The target was a YbaK/aminoacyl-tRNA synthetase-associated domain-containing protein from Alphaproteobacteria.

Target sequence: MQQGQMRNFRAAPMRAMRPKRGEGETKMATTRDDLMAFFARNDIVVTTVDHPALFTVEESRSVRGEIPGAHTKNLFLKDKKGKMFLVVAEEDTEVALKSLHRRIGGSGRLSFASADQMQELLGVEPGSVTAFGVINDCEHVVNVVLDERLGAYDIVNGHPLTNTATTSLRYEDLLRFFRLTGHAILVTKLGDDDEPNANETSAK

Starting minibinder sequence: MSKKEKFENLLYYAQLILMGLAMDFKKAGIDIKDVLKIMGKEKLTEEDIKELRELFKKIDAEDYLEKFLEEYKKANQ

Backbone model:
Amino acid sequence: MQQGQMRNFRAAPMRAMRPKRGEGETKMATTRDDLMAFFARNDIVVTTVDHPALFTVEESRSVRGEIPGAHTKNLFLKDKKGKMFLVVAEEDTEVALKSLHRRIGGSGRLSFASADQMQELLGVEPGSVTAFGVINDCEHVVNVVLDERLGAYDIVNGHPLTNTATTSLRYEDLLRFFRLTGHAILVTKLGDDDEPNANETSAK
Amino acid sequence: MSKKEKFENLLYYAQLILMGLAMDFKKAGIDIKDVLKIMGKEKLTEEDIKELRELFKKIDAEDYLEKFLEEYKKANQ
């Protein structure tokens, strides 16, 4: 990232506005309310629907029919050198896990991050990984990877740091969210599919 | 976290692993619903674990199973 492209993310006042975990501050898990405040102060329009806790893929699919937009599944992965990836996939994408490292620039076959890494970096448990968790990654060690299929939707959905709600936002605002949290984004196909979602038109 | 919540997290984790390997299992003639029936049990017997190892070995993915078993053991301590 060249200095000119990232001035807003590297400014000292920006860092002063956000608590740093390693500087003697009490460790604080970001709450749903903190996330909503972040959206509001950055003019990210969201809609949030409460529902019972979702612990299975089947439970998540039942919510899909009642909430418009792309639903996502999130894999928190690491490569052989310990580089961390948060992979945000459209719910129906068949992720080619064994070969994914070649598409996203990982060293060797990817593995799932530990529960400790999920808690430390994303503030979540293994069953509750969400794209919004990177708000907790103050050191920007997580590399965000977005399924290119998501770009075919105006609206995308994710859990607001709890599995008892679903938050909807514009796809462009999801991209902006990651930029505001200081995370680089790689958009790529995640599946084994030779015919991705009309990739000639997926420039976002 | 309650014992029920730990199991439900493991079940979701198992589902993510199997979805990431779905094409590999399909090419090997293995239905991931059958794998999930074993992998998603609240209690795994030694026979269950042996069967899972054989299934994952067929697709050169036993490393993913071993990671799941590590989390399974933690959840059942």
């Amino acid at each position: 990232m060249q200095q000119g492209q990232m001035r807003n993310f590297r400014a000292a006042p920006m860092r002063a506005m956000r608590p740093k975990r390693g500087e003697g501050e009490t460790k604080m898990a970001t709450t749903r309310d903190d996330l909503m405040a972040f959206f509001a102060r950055n003019d990210i329009v969201v809609t949030t629907v409460d529902h019972p806790a979702l612990f299975t893929v089947e439970e998540s699919r039942s919510v899909r029919g009642e909430i418009p937009g792309a639903h996502t599944k999130n894999l928190f992965l690491k490569d052989k050198k310990g580089k961390m990836f948060l992979v945000v996939a459209e719910e129906d994408t068949e992720v080619a896990l064994k070969s994914l490292h070649r598409r996203i620039g990982g060293s060797g076959r990817l593995s799932f991050a530990s529960a400790d890494q999920m808690q430390e970096l994303l503030g979540v448990e293994p069953g509750s990984v969400t794209a919004f968790g990177v708000i907790n990654d103050c050191e920007h060690v997580v590399n965000v990877v977005l399924d290119e299929r998501l770009g075919a939707y105006d609206i995308v959905n994710g859990h607001p740091l709890t599995n008892t709600a679903t938050t909807s936002l514009r796809y462009e605002d999801l991209l902006r969210f990651f930029r505001l949290t200081g995370h680089a984004i790689l958009v790529t196909k995640l599946g084994d599919d030779d015919e991705p979602n009309a990739n000639e038109t997926s420039a976002k | 976290m309650s014992k029920k919540e730990k199991f439900e997290n493991l079940l979701y984790y198992a589902q993510l692993i199997l979805m990431g390997l779905a094409m590999d299992f399909k090419k090997a003639g293995i239905d991931i619903k059958d794998v999930l029936k074993i992998m998603g049990k609240e209690k795994l017997t030694e026979e269950d674990i042996k069967e899972l190892r054989e299934l994952f070995k067929k697709i050169d993915a036993e490393d993913y199973l071993e990671k799941f078993l590590e989390e399974y053991k933690k959840a059942n301590q």

All structures and binding outcomes described here were computed, and none was measured.

The first candidate carried L16M, in the binder's first helix, where the leucine had packed against target F112. Predicted affinity increased, and the edit was kept. The methionine retained that contact and also reached target K73 and L75, suggesting that a longer, flexible side chain filled this largely hydrophobic site better.

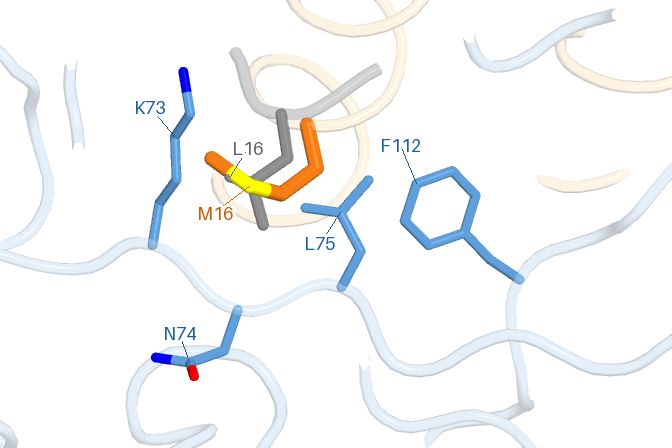
L16M near target K73, L75 and F112, with the old side chain gray, the new one orange and target residues blue. Only one of the repeated predictions is pictured each time, with dashes for its possible hydrogen bonds; only those that persist from model to model count as bonds in the text.

Y12F and M19Q came next, in the same helix. Y12 had hydrogen-bonded to the backbone of target N74 and rested on M118, P126 and V129, while M19 lay against target K73. Predicted affinity rose again, and both edits were carried forward. F12 settled against target F55, P126 and G127, and Q19 stayed beside K73. Nonpolar packing may have outweighed the lost hydrogen bond, although neither edit was tested alone.

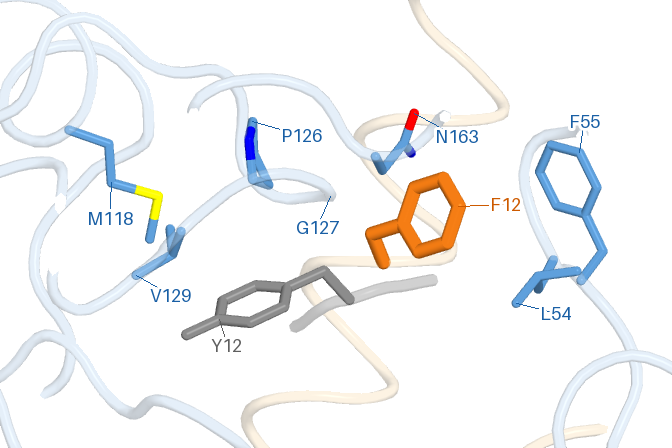
Y12F among target F55, M118, P126, G127 and V129.

Another candidate combined D60V, in a binder loop, with E71S, in the fourth helix. D60 had formed a salt bridge with target R109, and E71 had touched target S114 and hydrogen-bonded to the backbone of A115. Predicted affinity fell sharply. V60 kept only a backbone hydrogen bond to R109, S71 made no lasting contact, and the binder shifted. Losing either carboxylate could have been responsible.

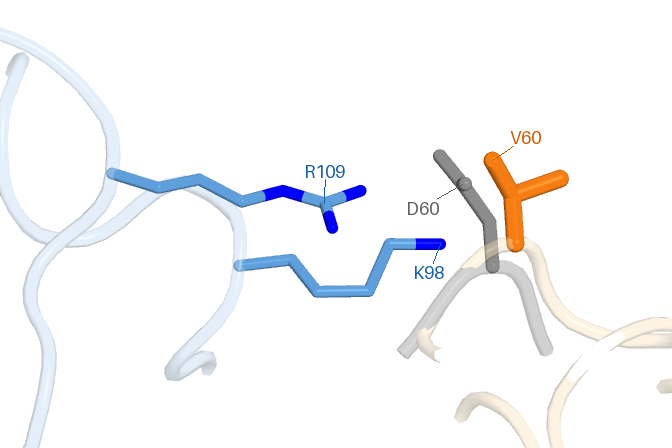
D60V beside target K98 and R109.

M23Y and K27M altered the first helix, where M23 had leaned on target E94 and K27 had no stable partner. Predicted affinity decreased. Y23 added contacts with target A96, D192 and the V95 backbone, while M27 remained unengaged. Binder E71 lost its hydrogen bond to target A115, but the contacts offered no clear explanation.

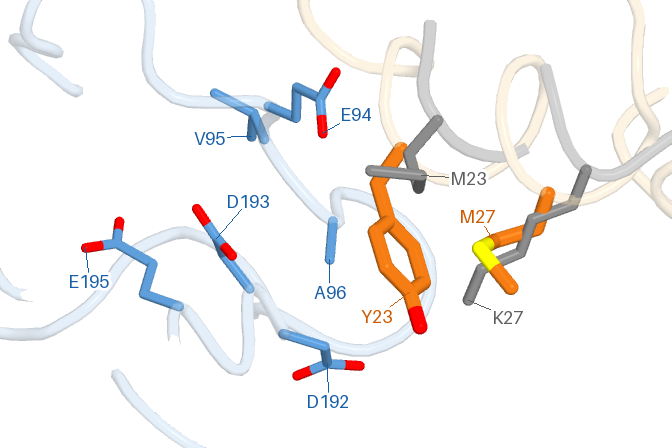
M23Y and K27M, with target E94, V95, A96 and D192.

Q15Y and I17Y replaced a glutamine that grazed target F55 and an isoleucine that sat against target F112. The pair lowered predicted affinity. Y15 only brushed target T56 and V57, whereas Y17 reached target L97 and hydrogen-bonded to the F112 backbone. Binder F12 and M16 lost contact with target F55 and M118, respectively, so the added bulk may have disturbed neighboring packing.

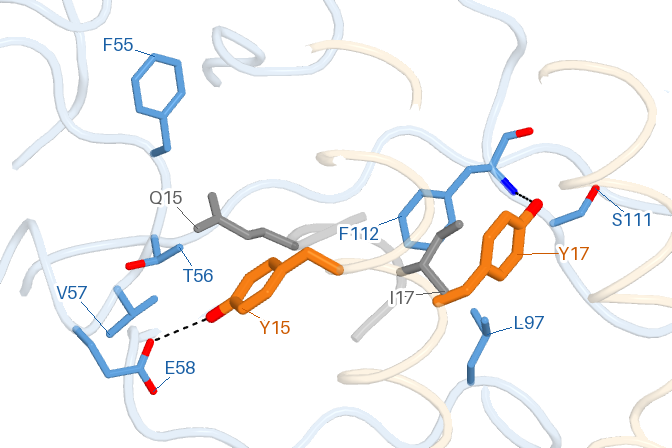
I17Y and Q15Y, with target F55, T56, V57, L97 and F112.

L21F was paired with E71Q. Binder L21 had nestled against target L97 and K98, and E71 still met target S114 and A115. A large decrease in predicted affinity followed, and the complex could not be modelled reliably. The ring may have crowded its site, or the neutral amide may have been a poor substitute for glutamate.

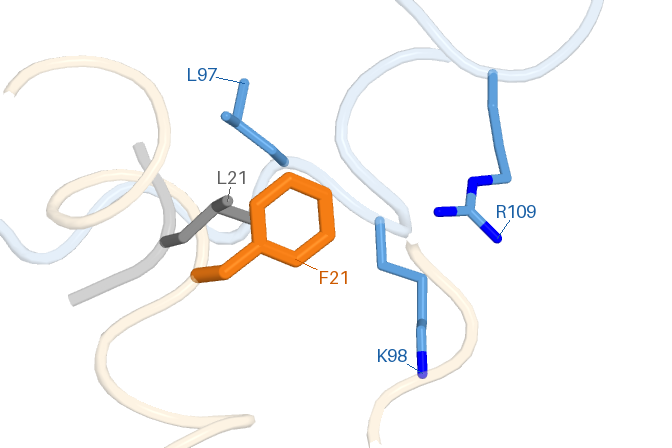
L21F near target L97, K98 and R109.

The next candidate carried M16Q and D60W. M16 had occupied the patch formed by target L75, F112 and M118, and D60 had paired with target R109. Predicted affinity dropped steeply. Q16 hydrogen-bonded to the target N74 backbone and still touched F112, but left L75 and M118, while W60 could not form the salt bridge. A polar amide probably suited the hydrophobic patch poorly, though its share of the loss was unknown.

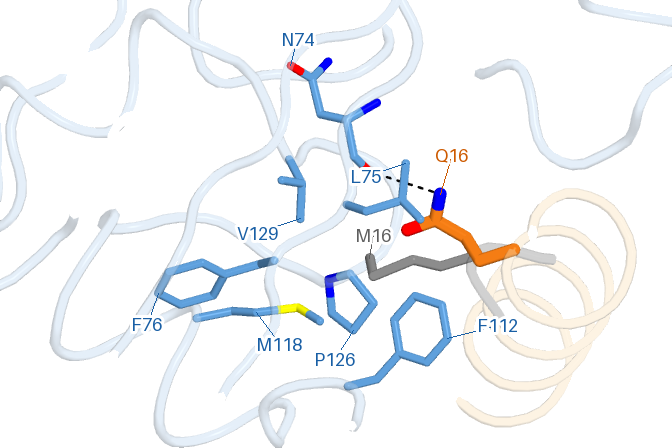
M16Q among target N74, L75, F112 and M118.

Q15K alone changed the glutamine at the edge of target F55. Predicted affinity was essentially unchanged, and the edit was not retained. The lysine hydrogen-bonded to the F55 backbone, but such a peripheral bond may have offered little over bonding to water.

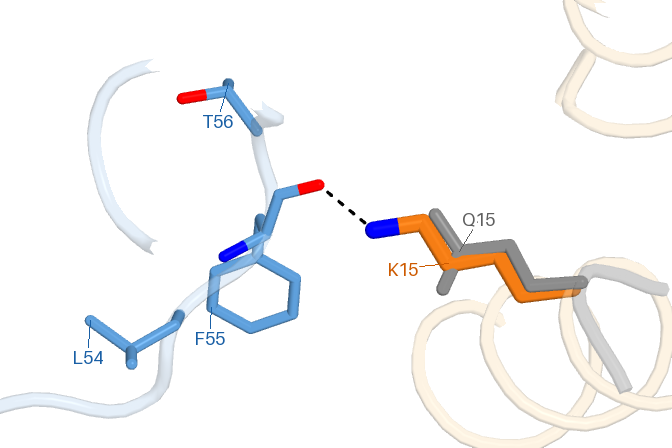
Q15K beside target L54, F55 and T56.

E71K reversed the charge of the binder residue facing target S114 and A115. Compared with the best design so far, predicted affinity decreased greatly. K71 found no stable partner, and in the distant first helix, N9 and F12 lost their contacts with target E125 and F55, respectively. This single edit suggested that the glutamate helped seat the whole binder, plausibly by accepting a hydrogen bond from the backbone, which a lysine side chain cannot do.

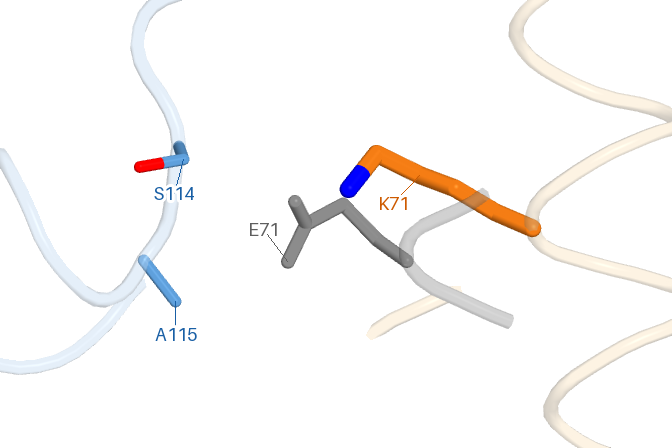
E71K near target S114 and A115.

Y64R and K67M both lay in the fourth helix. Y64 had covered target L97, R109, L110 and F112 and hydrogen-bonded to the L110 backbone. K67 had rested on target F112 and S114, close to the like charge of K78. Predicted affinity was much lower, with no trustworthy placement of the binder. Exchanging a well-packed ring for a positive charge beside R109 was a plausible cause, but was not isolated.

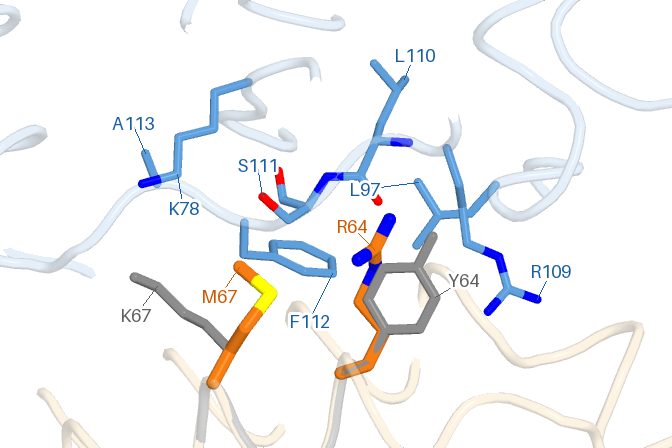
Y64R and K67M, laid onto the earlier design's pose, with target K78, L97, R109, L110 and F112.

K67M was then combined with E71L, replacing the lysine near target K78 and F112 and the glutamate bonded to target A115. Predicted affinity declined. M67 lay against target S111 and F112, L71 made no persistent contact, and the binder moved. Any relief of charge repulsion apparently failed to offset the loss of the glutamate.

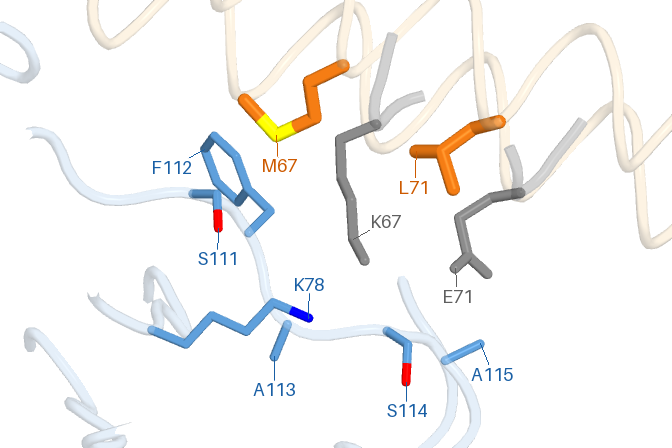
K67M and E71L, with target K78, S111, F112, S114 and A115.

Q19R and D63R changed a glutamine lying against target K73 and a fourth-helix aspartate salt-bridged to target R109. Predicted affinity decreased markedly, and no dependable binding arrangement emerged. Each edit put a positive charge where it would face another, so repulsion was a likely explanation.

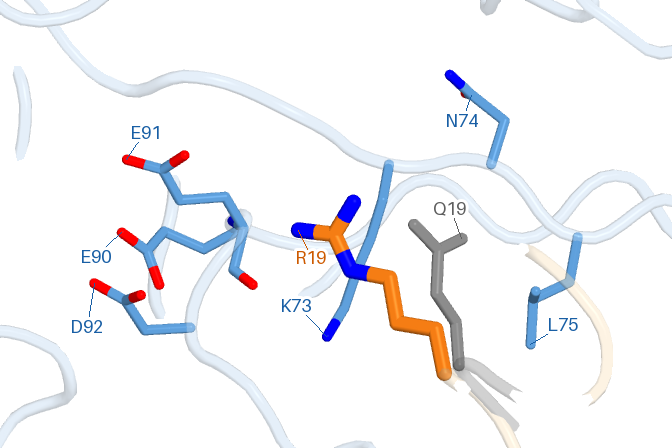
Q19R, laid onto the earlier design's pose, near target K73, N74 and L75.

Q15L and K26F replaced first-helix residues that only skimmed target F55 and E94, respectively. This candidate had lower predicted affinity. L15 remained marginal, F26 had no consistent partner, and binder Y64 lost its packing against target L110. The hydrophobic replacements seemed to find little to bury themselves against.

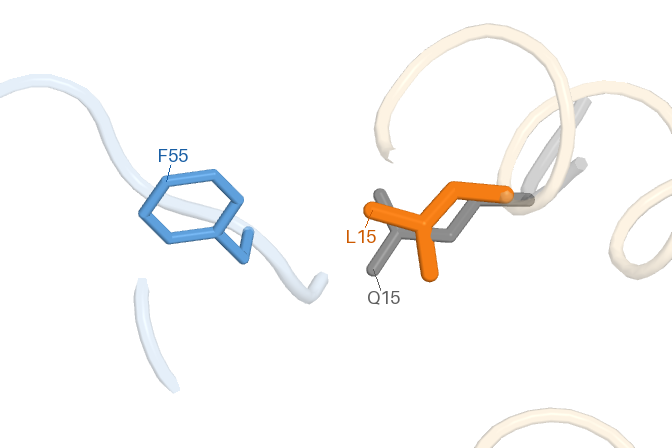
Q15L beside target F55.

L11Y and K26R were made together in the first helix, where L11 had rested on target F55 and K26 had only light contact with target E94. Predicted affinity increased, and both edits were kept. Y11 preserved the packing and added a hydrogen bond to the F55 backbone, while R26 lay against E94 and formed a salt bridge. Either or both could have supplied the gain.

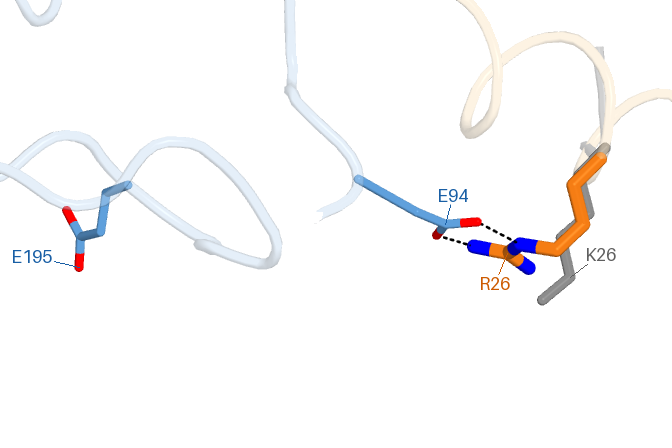
K26R near target E94 and E195.

E8H and D24R removed acidic residues from the first helix. E8 had touched target F55, and D24 had formed a salt bridge with target K98. Predicted affinity fell far below that of the best design so far, and the binder's position became uncertain. Arginine facing K98 probably turned attraction into repulsion, although the histidine may also have contributed.

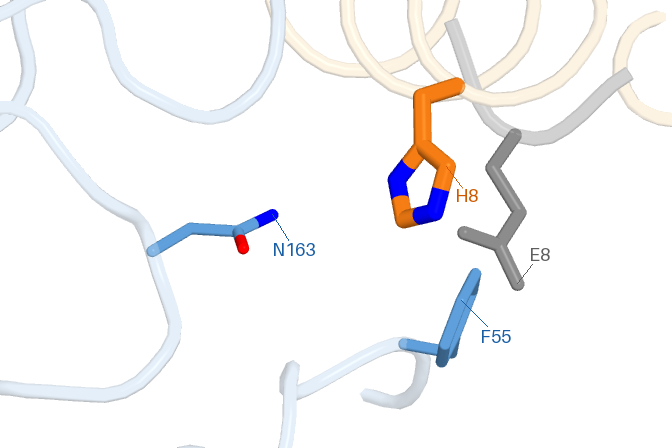
E8H, laid onto the earlier design's pose, near target F55 and N163.

The best design overall carried L11Y, Y12F, L16M, M19Q and K26R, and its predicted affinity was far higher than that of the starting design.

Final sequence: MSKKEKFENLYFYAQMILQGLAMDFRKAGIDIKDVLKIMGKEKLTEEDIKELRELFKKIDAEDYLEKFLEEYKKANQ

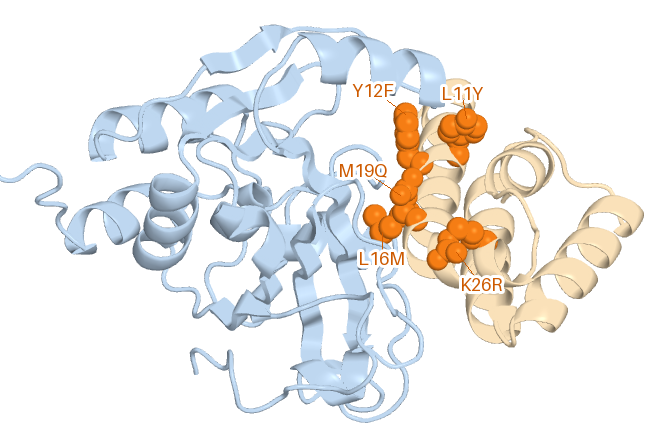
The final complex, with the target pale blue, the binder pale orange and the side chains that differ from the start shown as orange spheres.

The predictions favored a binder with a hydrophobic center: flexible M16 against target L75, F112 and M118, aliphatic I17 and L21 against target F112 and L97, and aromatic Y64 across target L97 and F112. Binder Y11 and F12 supplied rings around target F55, with neutral Q19 beside target K73. Of these choices, only methionine at position 16 was supported by an isolated edit.

Around that center, the predictions favored complementary polar groups: binder D24 facing target K98, D60 and D63 near target R109, R26 facing target E94, and E71 at the target A115 backbone. Every candidate that replaced E71 lost predicted affinity, while none of the replacements at position 15 brought an improvement. The changes to avoid, judging mostly from paired edits, were positive charges facing target K73, K98 or R109, a polar side chain at binder position 16, and added bulk or hydrophobicity that gained little packing or displaced existing contacts.